# Side-chain swaps in a nanobody designed against arsenate reductase

A leucine flanked by small alanines marked the site on arsenate reductase from Pseudomonadota, a helical surface with a nonpolar centre and a largely charged rim. All structures and binding outcomes described here came from computation, not measurement.

Target sequence: MLTIYHNPRCSKSRETLALTEAFAAQHGLELNVVDYQKTPLNRQQLAELHQVLQSEGAVSVTAMVRDNEDEFSALQLSNANDAQLLDALASHPKLLQRPIVRFNQRAAIGRPPELVKAILVAP

Starting nanobody (VHH): QVQLVESGGGLVQPGGSLRLSCVASGFTFSSDNVPVVGWFRQAPGKEREGLSLIFPILDGLTSYSDSVKGRFTISRDNAKNTVYLQMNSLKPEDTAVYYCVAFVVEGTGVAHYWGQGTQVTVSS

In silico complex, binder last:
């Protein structure tokens, strides 16, 4: 299963989408494109995504959070623990860092987009 | 307006070689908004298959499908705005229409541009 959590207004997300589409086309894979602001992840899905993101090493929940959104400051997330950050992501989808690509039990944040090449390995 | 034009197809015997060319107009393959350039093929009665890609935004990284790895080589000439596919050790199974492709970031989307295709026939 190949999934991209995508924001069409983000240049890095569009670039990563193109890479992911090409990988899917080359290997005959079905690609699931999720506009995470329209179809938000719930708390359990975010926790699972965090676990999958750690397939190549430790990744903090703070890496999943956009600290330049107004909601980050308004919710005072600079001092939040992991549980509070996951709660905030579930309640405020705009906070989610993007793009995120998941292939089976591996995932990467495509910032920069080339980081996703490590998880885009033929099945 | 954007166009991709393939050339270099034809009839060749098994074990032979062909070099395909794809010239772009309306954009440049080396532009920052072109994350993917490459070649697909479609054999009669089969789905379109990705063969080899260049990823300009990944410092020109190239990839190959298992079916052509070691036999086909993708390259480009930025001065001529051209992408090549060198096909060696051709087999009857390589008979297909070969398409040049570019994925281009335009506005809020990714546009997929395809050439008209060039026929390659490998037959004894």
């Amino acid at each position: 299963m190949l999934t991209i959590y995508h924001n069409p207004r983000c240049s890095k997300s569009r670039e990563t989408l193109a890479l992911t589409e090409a990988f899917a086309a080359q290997h005959g894979l079905e690609l699931n494109v999720v506009d995470y602001q329209k179809t938000p992840l719930n708390r359990q899905q975010l926790a699972e995504l965090h676990q999958v993101l750690q397939s190549e090493g430790a990744v903090s929940v703070t890496a999943m959070v956009r600290d330049n959104e107004d909601e980050f400051s308004a919710l005072q997330l600079s001092n939040a623990n992991d549980a509070q950050l996951l709660d905030a992501l579930a309640s405020h989808p705009k906070l989610l860092q993007r793009p995120i690509v998941r292939f089976n039990q591996r995932a990467a944040i495509g910032r920069p987009p080339e980081l996703v090449k490590a998880i885009l390995v033929a099945p | 307006q954007v166009q991709l034009v393939e050339s270099g197809g034809g009839l060749v015997q098994p074990g032979g070689s062909l070099r395909l060319s794809c010239v772009a107009s309306g954009f440049t393959f080396s532009s920052d908004n072109v994350p993917v350039v490459g070649w697909f093929r479609q054999a009669p009665g089969k789905e379109r298959e990705g063969l080899s890609l260049i990823f300009p935004i990944l410092d020109g990284l190239t990839s190959y499908s298992d079916s052509v790895k070691g036999r086909f080589t993708i390259s480009r000439d930025n001065a001529k705005n051209t992408v090549y596919l060198q096909m060696n050790s051709l087999k009857p199974e390589d008979t297909a229409v070969y398409y040049c492709v570019a994925f281009v970031v335009e506005g809020t989307g990714v546009a997929h541009y395809w050439g008209q295709g060039t026929q390659v026939t490998v037959s004894s």

Residues are numbered sequentially along each chain, not by an antibody scheme. In the starting model, the binder's CDR1 and CDR2 loops surrounded target Leu19 and the nearby Ala18 and Ala22. CDR3 lay along the helix from target Arg14 to Glu21, while the framework met target Ala25 and Gln26. Each trial was made on the best design so far, called the baseline, and compared with it.

## Trial 1. Ile57Ala

Ile57Ala, in CDR2, was predicted to be beneficial. The isoleucine had rested against target Glu15 and Leu19, whereas alanine reached only Glu15. Binder Leu58 gained contact with target Lys117, and binder Val36 lost target Leu19. Removing a branched side chain may have let the loop settle more comfortably. This variant became the baseline.

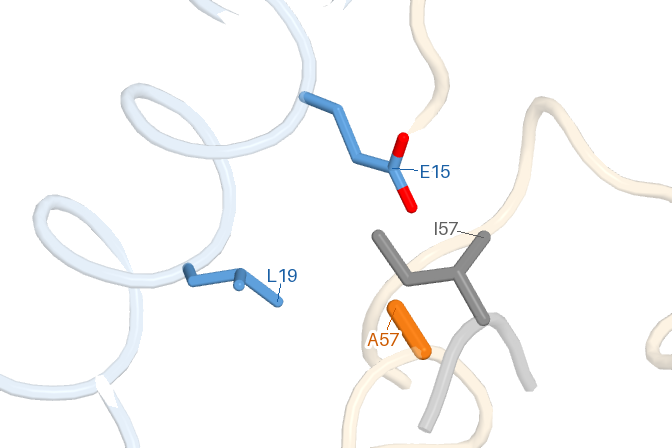
Ile57Ala, with the old side chain in gray, the new one in orange, and target Glu15 and Leu19 in blue. Throughout, dashed lines are the polar contacts of just the one model drawn; the text counts only contacts that most of the models share.

## Trial 2. Pro35Val/Val36Ala/Gly109Pro

Pro35Val/Val36Ala/Gly109Pro was predicted to be neutral. In CDR1, Val35 kept target Ala18 and Leu19 but lost Glu15, and the shortened Ala36 only grazed target Ala22. In CDR3, Pro109 made no lasting contact, and binder Phe103 and Val110 lost target Glu21 and Leu17, respectively. Gains in CDR2 may have compensated: Phe55 reached target Ala22 and Phe23, and Leu58 formed a backbone hydrogen bond with target Lys117. The baseline was unchanged.

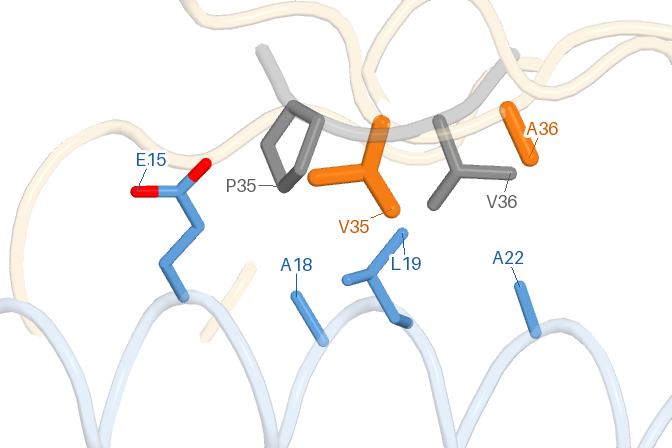
Pro35Val/Val36Ala beside target Glu15, Ala18, Leu19 and Ala22.

## Trial 3. Phe103Ile

Phe103Ile gave a far poorer predicted binder and was discarded. The CDR3 phenylalanine had lain against target Glu21 and Ala22, and with isoleucine the nanobody could not be placed reliably on the target. This single swap suggested that a broad, flat ring covered the helix in a way that a shorter, branched side chain could not.

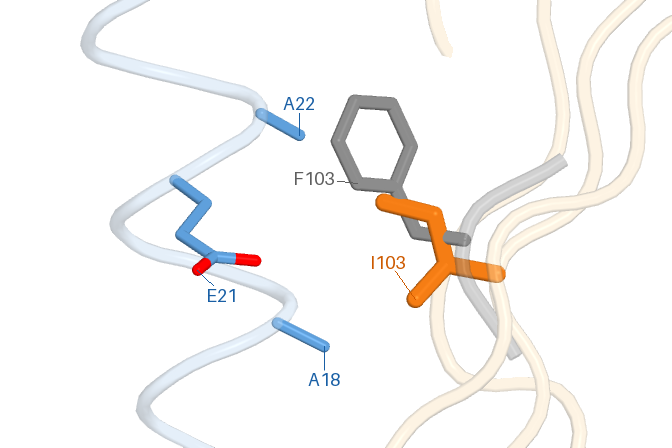
Phe103Ile with target Ala18, Glu21 and Ala22.

## Trial 4. Leu58Phe

The CDR2 swap Leu58Phe was computed to be unfavorable. Phenylalanine kept the leucine's contacts with target Leu19, Glu114 and Lys117 and added Pro113, while binder Val36 regained target Leu19. These gains did not explain the result, although a rigid ring may have fitted this spot less comfortably. Leucine was retained.

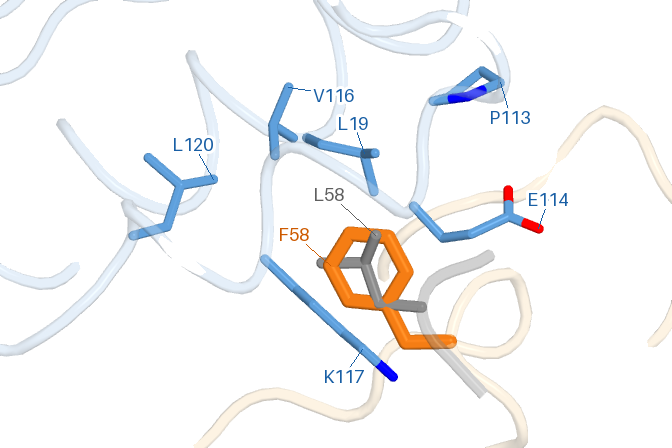
Leu58Phe among target Leu19, Pro113, Glu114, Val116, Lys117 and Leu120.

## Trial 5. Phe103Trp

Phe103Trp was predicted to stabilize the complex. Tryptophan preserved the phenylalanine's contacts with target Glu21 and Ala22 and also reached Ala18. Alanines leave a helix face open to a large partner, and the wider indole probably covered more of it, a reading consistent with the poor result for isoleucine. Trp103 joined Ala57 in the baseline.

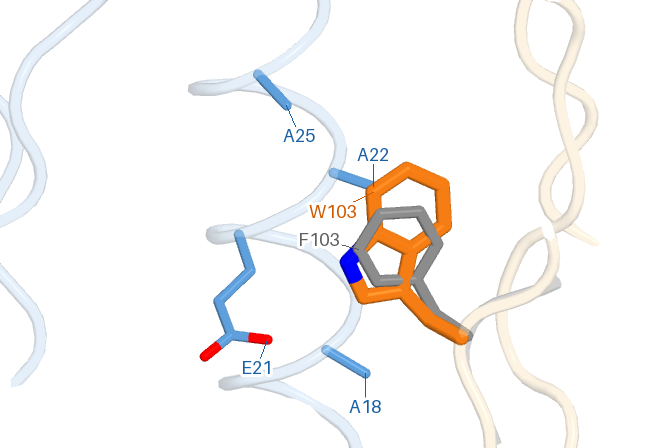
Phe103Trp against target Ala18, Glu21, Ala22 and Ala25.

## Trial 6. Leu61Glu

Leu61Glu, in CDR2, was expected neither to help nor to hurt. Leucine had leaned on target Lys117; glutamate kept that contact, added a salt bridge to it and touched target Val121, as did binder Phe55. An exposed ion pair often yields little because both charges are already well hydrated, which may have applied here. The swap was not kept.

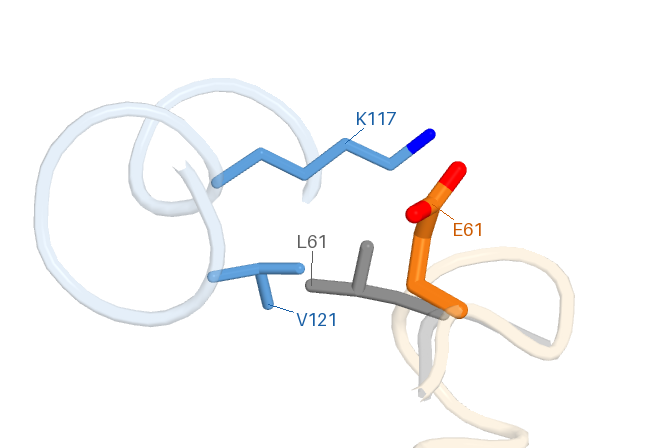
Leu61Glu near target Lys117 and Val121.

## Trial 7. Phe55Tyr/Ala111Lys/His112Thr

Phe55Tyr/Ala111Lys/His112Thr was predicted to be strongly deleterious, so the baseline stood. Binder position 55 still met target Leu19, and position 111 had no stable contact before or after. Thr112, however, lacked the histidine's hydrogen bond to target Glu21. Binder Ala57 also lost target Glu15, and binder Trp103 lost target Ala18. The missing hydrogen bond was a plausible cause, but the swaps were not separated.

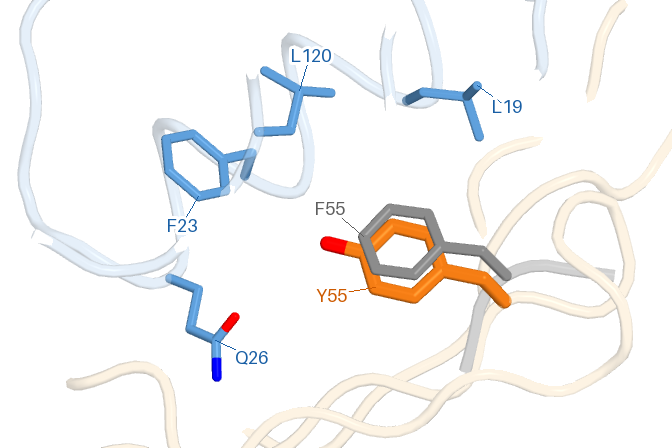
Phe55Tyr with target Leu19, Phe23, Gln26 and Leu120.

## Trial 8. Val36Met/Leu58Lys/Gly109Glu

Val36Met/Leu58Lys/Gly109Glu was predicted to destabilize the complex severely and was dropped. No reliable bound arrangement emerged. In the baseline, binder Val36 had contacted target Leu19 and Ala22, binder Leu58 had met target Leu19, Pro113 and Lys117, and binder Gly109 had grazed target Arg14. Methionine may have crowded the nonpolar centre, or the new lysine may have been repelled by target Lys117.

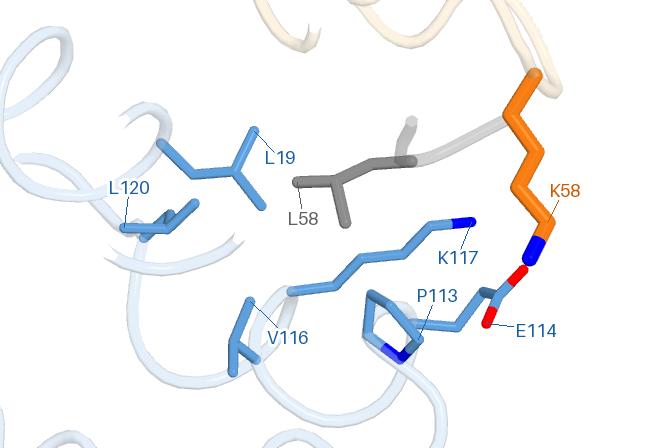
Leu58Lys laid onto the earlier design's pose, with target residues including Leu19, Pro113, Glu114 and Lys117.

## Trial 9. Leu53Glu/Val105Trp/Gly107Arg

Leu53Glu/Val105Trp/Gly107Arg produced a much poorer predicted binder, which had no dependable placement and was set aside. Binder Leu53 had covered target Ala22 and Gln26, while binder Val105 had rested on target Arg14 and binder Gly107 had made a backbone hydrogen bond to it. A carboxylate buried against alanine, excess bulk, or one arginine facing another could each have contributed.

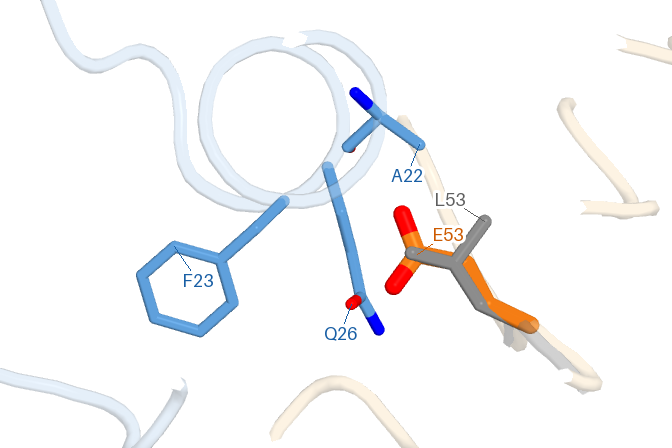
Leu53Glu superimposed on the earlier design's pose, beside target Ala22, Phe23 and Gln26.

## Trial 10. Val105Trp/Gly109Asp/His112Lys

The CDR3 combination Val105Trp/Gly109Asp/His112Lys was computed to be highly unfavorable and was not adopted. The complex again could not be modelled with confidence. Binder Val105 and, faintly, Gly109 had touched target Arg14, and binder His112 had hydrogen-bonded to target Glu21. Both tryptophan at 105 and removal of the histidine had featured in earlier large setbacks, so either was suspect.

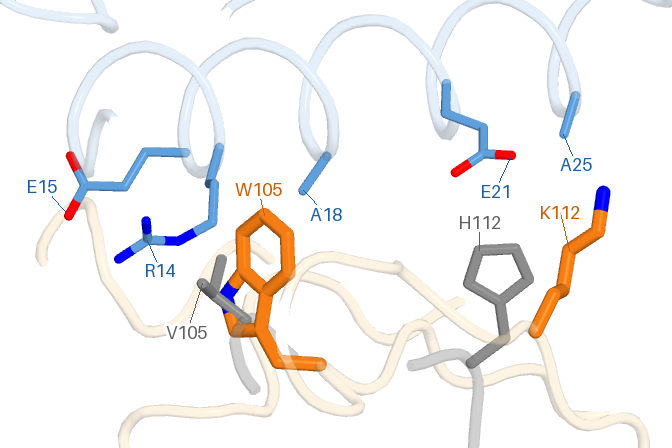
Val105Trp/His112Lys with target Arg14, Glu15, Ala18, Glu21 and Ala25.

## Trial 11. Ala57Val/Trp103Phe/His112Gln

Ala57Val/Trp103Phe/His112Gln was expected to hurt considerably. On the binder, Val57 kept target Glu15 and Val110 gained target Glu21, but Phe103 gave up target Ala18, and Gln112 merely brushed the Glu21 to which histidine had hydrogen-bonded. Undoing the tryptophan swap probably accounted for part of the decline, and the lost hydrogen bond may have added to it. The baseline remained that of trial 5.

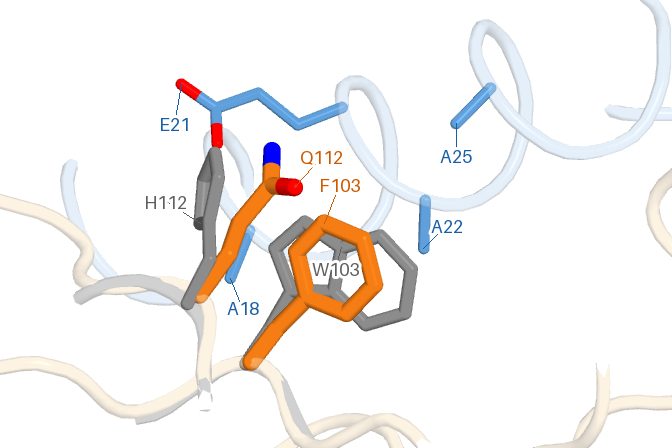
Trp103Phe/His112Gln alongside target Ala18, Glu21, Ala22 and Ala25.

## Trial 12. Phe55Tyr/Pro56Leu/Leu61Glu

With Phe55Tyr/Pro56Leu/Leu61Glu, all in CDR2, the nanobody was a better predicted binder. The contacts did not show why: binder position 55 still met target Leu19, position 61 still met target Lys117, and position 56 still had no lasting partner. Because Leu61Glu alone had been neutral, the added hydroxyl or a loop freed from proline may have mattered. Tyr55 was evidently tolerated here, shifting suspicion in trial 7 toward the CDR3 swaps. All three changes were carried forward.

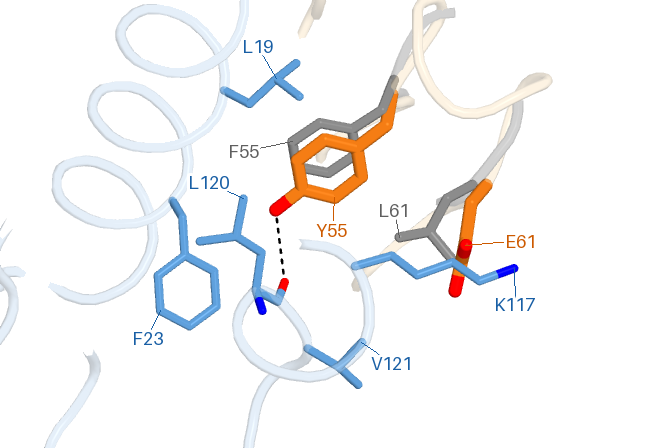
Phe55Tyr/Leu61Glu with target Leu19, Phe23, Lys117, Leu120 and Val121.

## Trial 13. Pro35Tyr/Leu58Asp/Val105Glu

Pro35Tyr/Leu58Asp/Val105Glu was predicted to be deleterious and was not retained. New salt bridges joined binder Glu105 to target Arg14 and binder Asp58 and Asp59 to target Lys117, and binder Trp103 reached target Ala25. However, binder positions 35 and 58 both lost target Leu19, Asp58 sat near the like charge of target Glu114, and binder Ala57 lost target Glu15. The ion pairs apparently did not repay the repulsion and the loss of nonpolar cover.

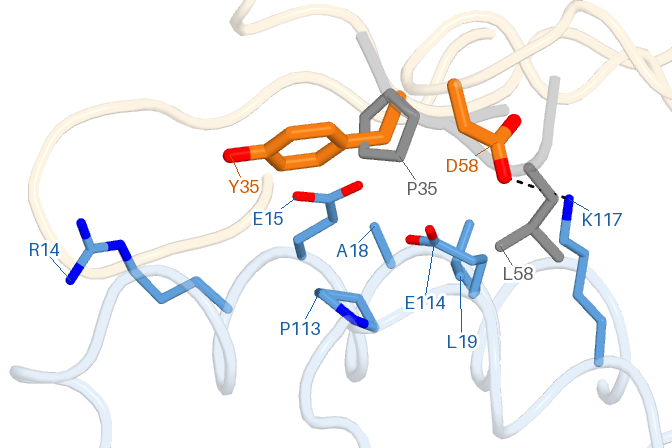
Pro35Tyr/Leu58Asp among target residues including Glu15, Ala18, Leu19, Glu114 and Lys117.

## Trial 14. Leu53Phe

Leu53Phe was predicted to destabilize the complex. The ring met the same target residues as leucine, Ala22 and Gln26. Elsewhere in the binder, framework Phe40 lost target Gln26 and Thr108 lost target Pro8, although Val110 gained target Arg14. The extra bulk may have nudged the nanobody out of position without adding useful surface. Leu53 stayed in the baseline.

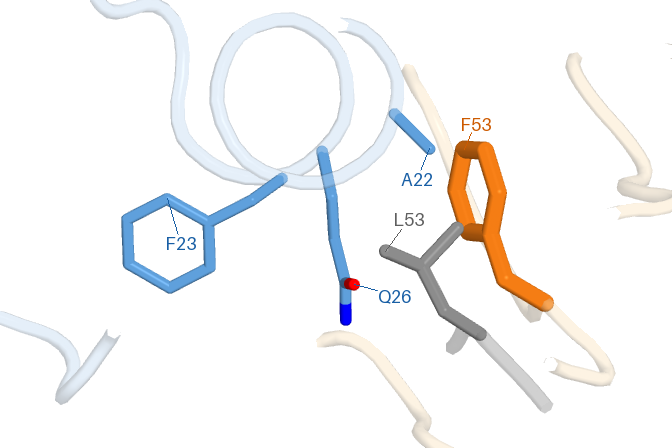
Leu53Phe facing target Ala22, Phe23 and Gln26.

## Trial 15. Pro35His/Glu61Leu/Gly107Tyr

Pro35His/Glu61Leu/Gly107Tyr was computed to be favorable and became the baseline. Binder His35 kept target Glu15 and Ala18 but not Leu19, and the restored Leu61 only skimmed target Lys117. Binder Tyr107 grazed target Arg14 without the glycine's backbone hydrogen bond, which binder Glu106 now supplied instead. Binder Trp103 and Val105 gained target Ala25 and Glu15, respectively, while binder Ala57 and Thr108 lost target Glu15 and Pro8. The pattern suggested that CDR3 had resettled along the helix, though no single swap could be credited.

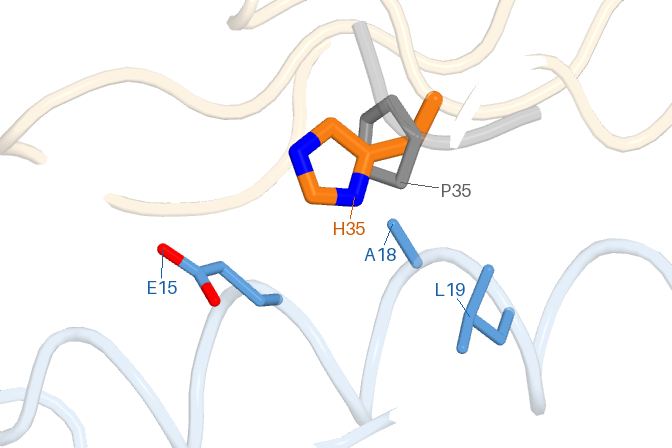
Pro35His next to target Glu15, Ala18 and Leu19.

## Trial 16. Leu53Trp/Val105Trp/Tyr107Glu

Leu53Trp/Val105Trp/Tyr107Glu was a far poorer predicted binder and was discarded. Its position on the target was too uncertain to assign contacts. Binder Leu53 had lain against target Ala22 and Gln26, binder Val105 against target Arg14 and Glu15, and binder Tyr107 lightly against Arg14. Crowding was a reasonable inference, since phenylalanine at 53 had already been unfavorable and every combination containing Trp105 had fared badly.

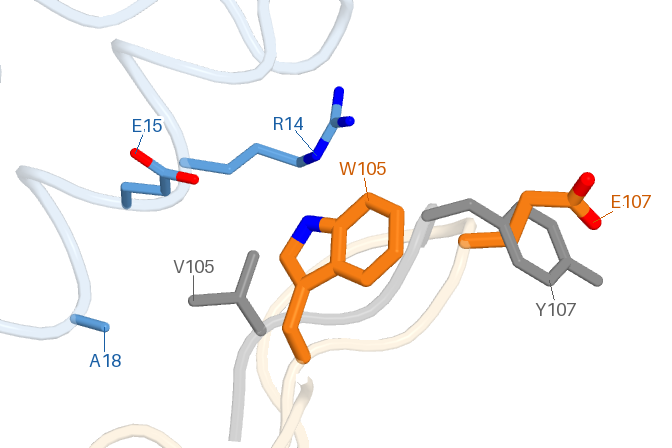
Val105Trp/Tyr107Glu with target Arg14, Glu15 and Ala18.

## Trial 17. Gly109Asp

Gly109Asp, in CDR3, was expected to hurt. Like glycine, aspartate only brushed target Arg14, forming no salt bridge despite its complementary charge. Binder Tyr107 gained a backbone hydrogen bond to Arg14, while framework Ser65 lost its hydrogen bond to target Gln26. The local contacts explained little, but the loop may have benefited from glycine's flexibility. The baseline was kept.

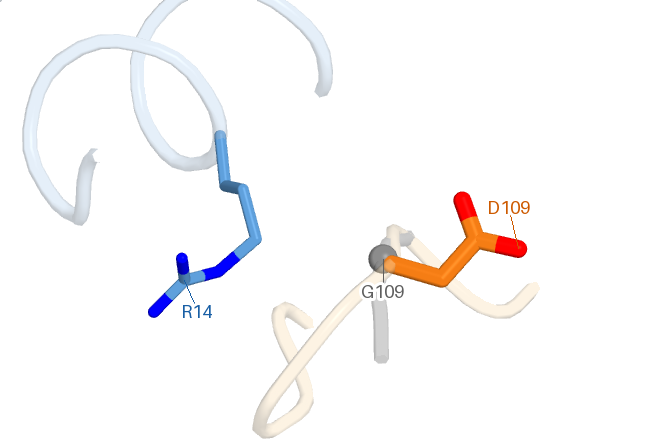
Gly109Asp near target Arg14.

## The final design and what the target wants

The best design came from trial 15 and was a far better predicted binder than the start, with a confidently modelled interface. It carried Pro35His/Phe55Tyr/Pro56Leu/Ile57Ala/Phe103Trp/Gly107Tyr.

Final sequence: QVQLVESGGGLVQPGGSLRLSCVASGFTFSSDNVHVVGWFRQAPGKEREGLSLIYLALDGLTSYSDSVKGRFTISRDNAKNTVYLQMNSLKPEDTAVYYCVAWVVEYTGVAHYWGQGTQVTVSS

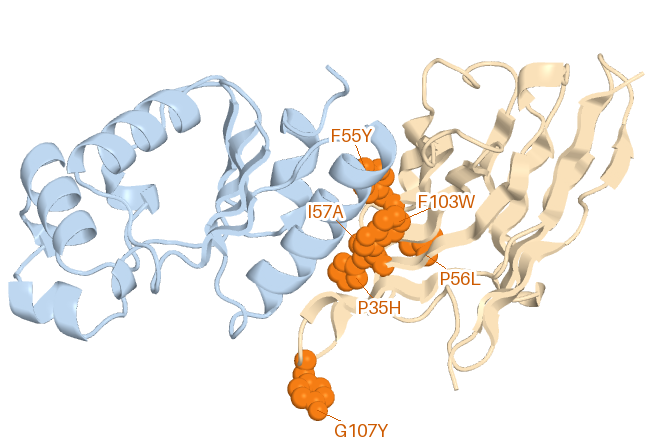
The whole final complex, with the target in pale blue, the binder in pale orange and the side chains that differ from the start as orange spheres.

The predictions favored nonpolar cover of closely matched size over target Ala18, Leu19, Ala22 and Ala25. Single swaps gave the clearest evidence. Binder position 103 called for a broad aromatic ring, with tryptophan ahead of phenylalanine and isoleucine far behind, whereas leucine was preferred to phenylalanine at 53 and 58, and alanine to isoleucine at 57. Binder His35, Val36, Phe40, Tyr55, Val105 and Val110 completed the packing.

Around this centre, the favored design used hydrogen bonds: binder His112 to target Glu21, framework Ser63 and Ser65 to target Gln26, and the CDR3 backbone to target Arg14. Every replacement of His112 accompanied a large predicted loss, though always alongside other swaps.

The predictions argued against aspartate at binder position 109 and, from combined swaps only, against tryptophan at 105 and charges at 53 or 58. Extra contacts and new salt bridges did not in themselves improve predicted binding. The models favored keeping the centre uncharged and uncrowded, with the largest ring placed over the target's alanines.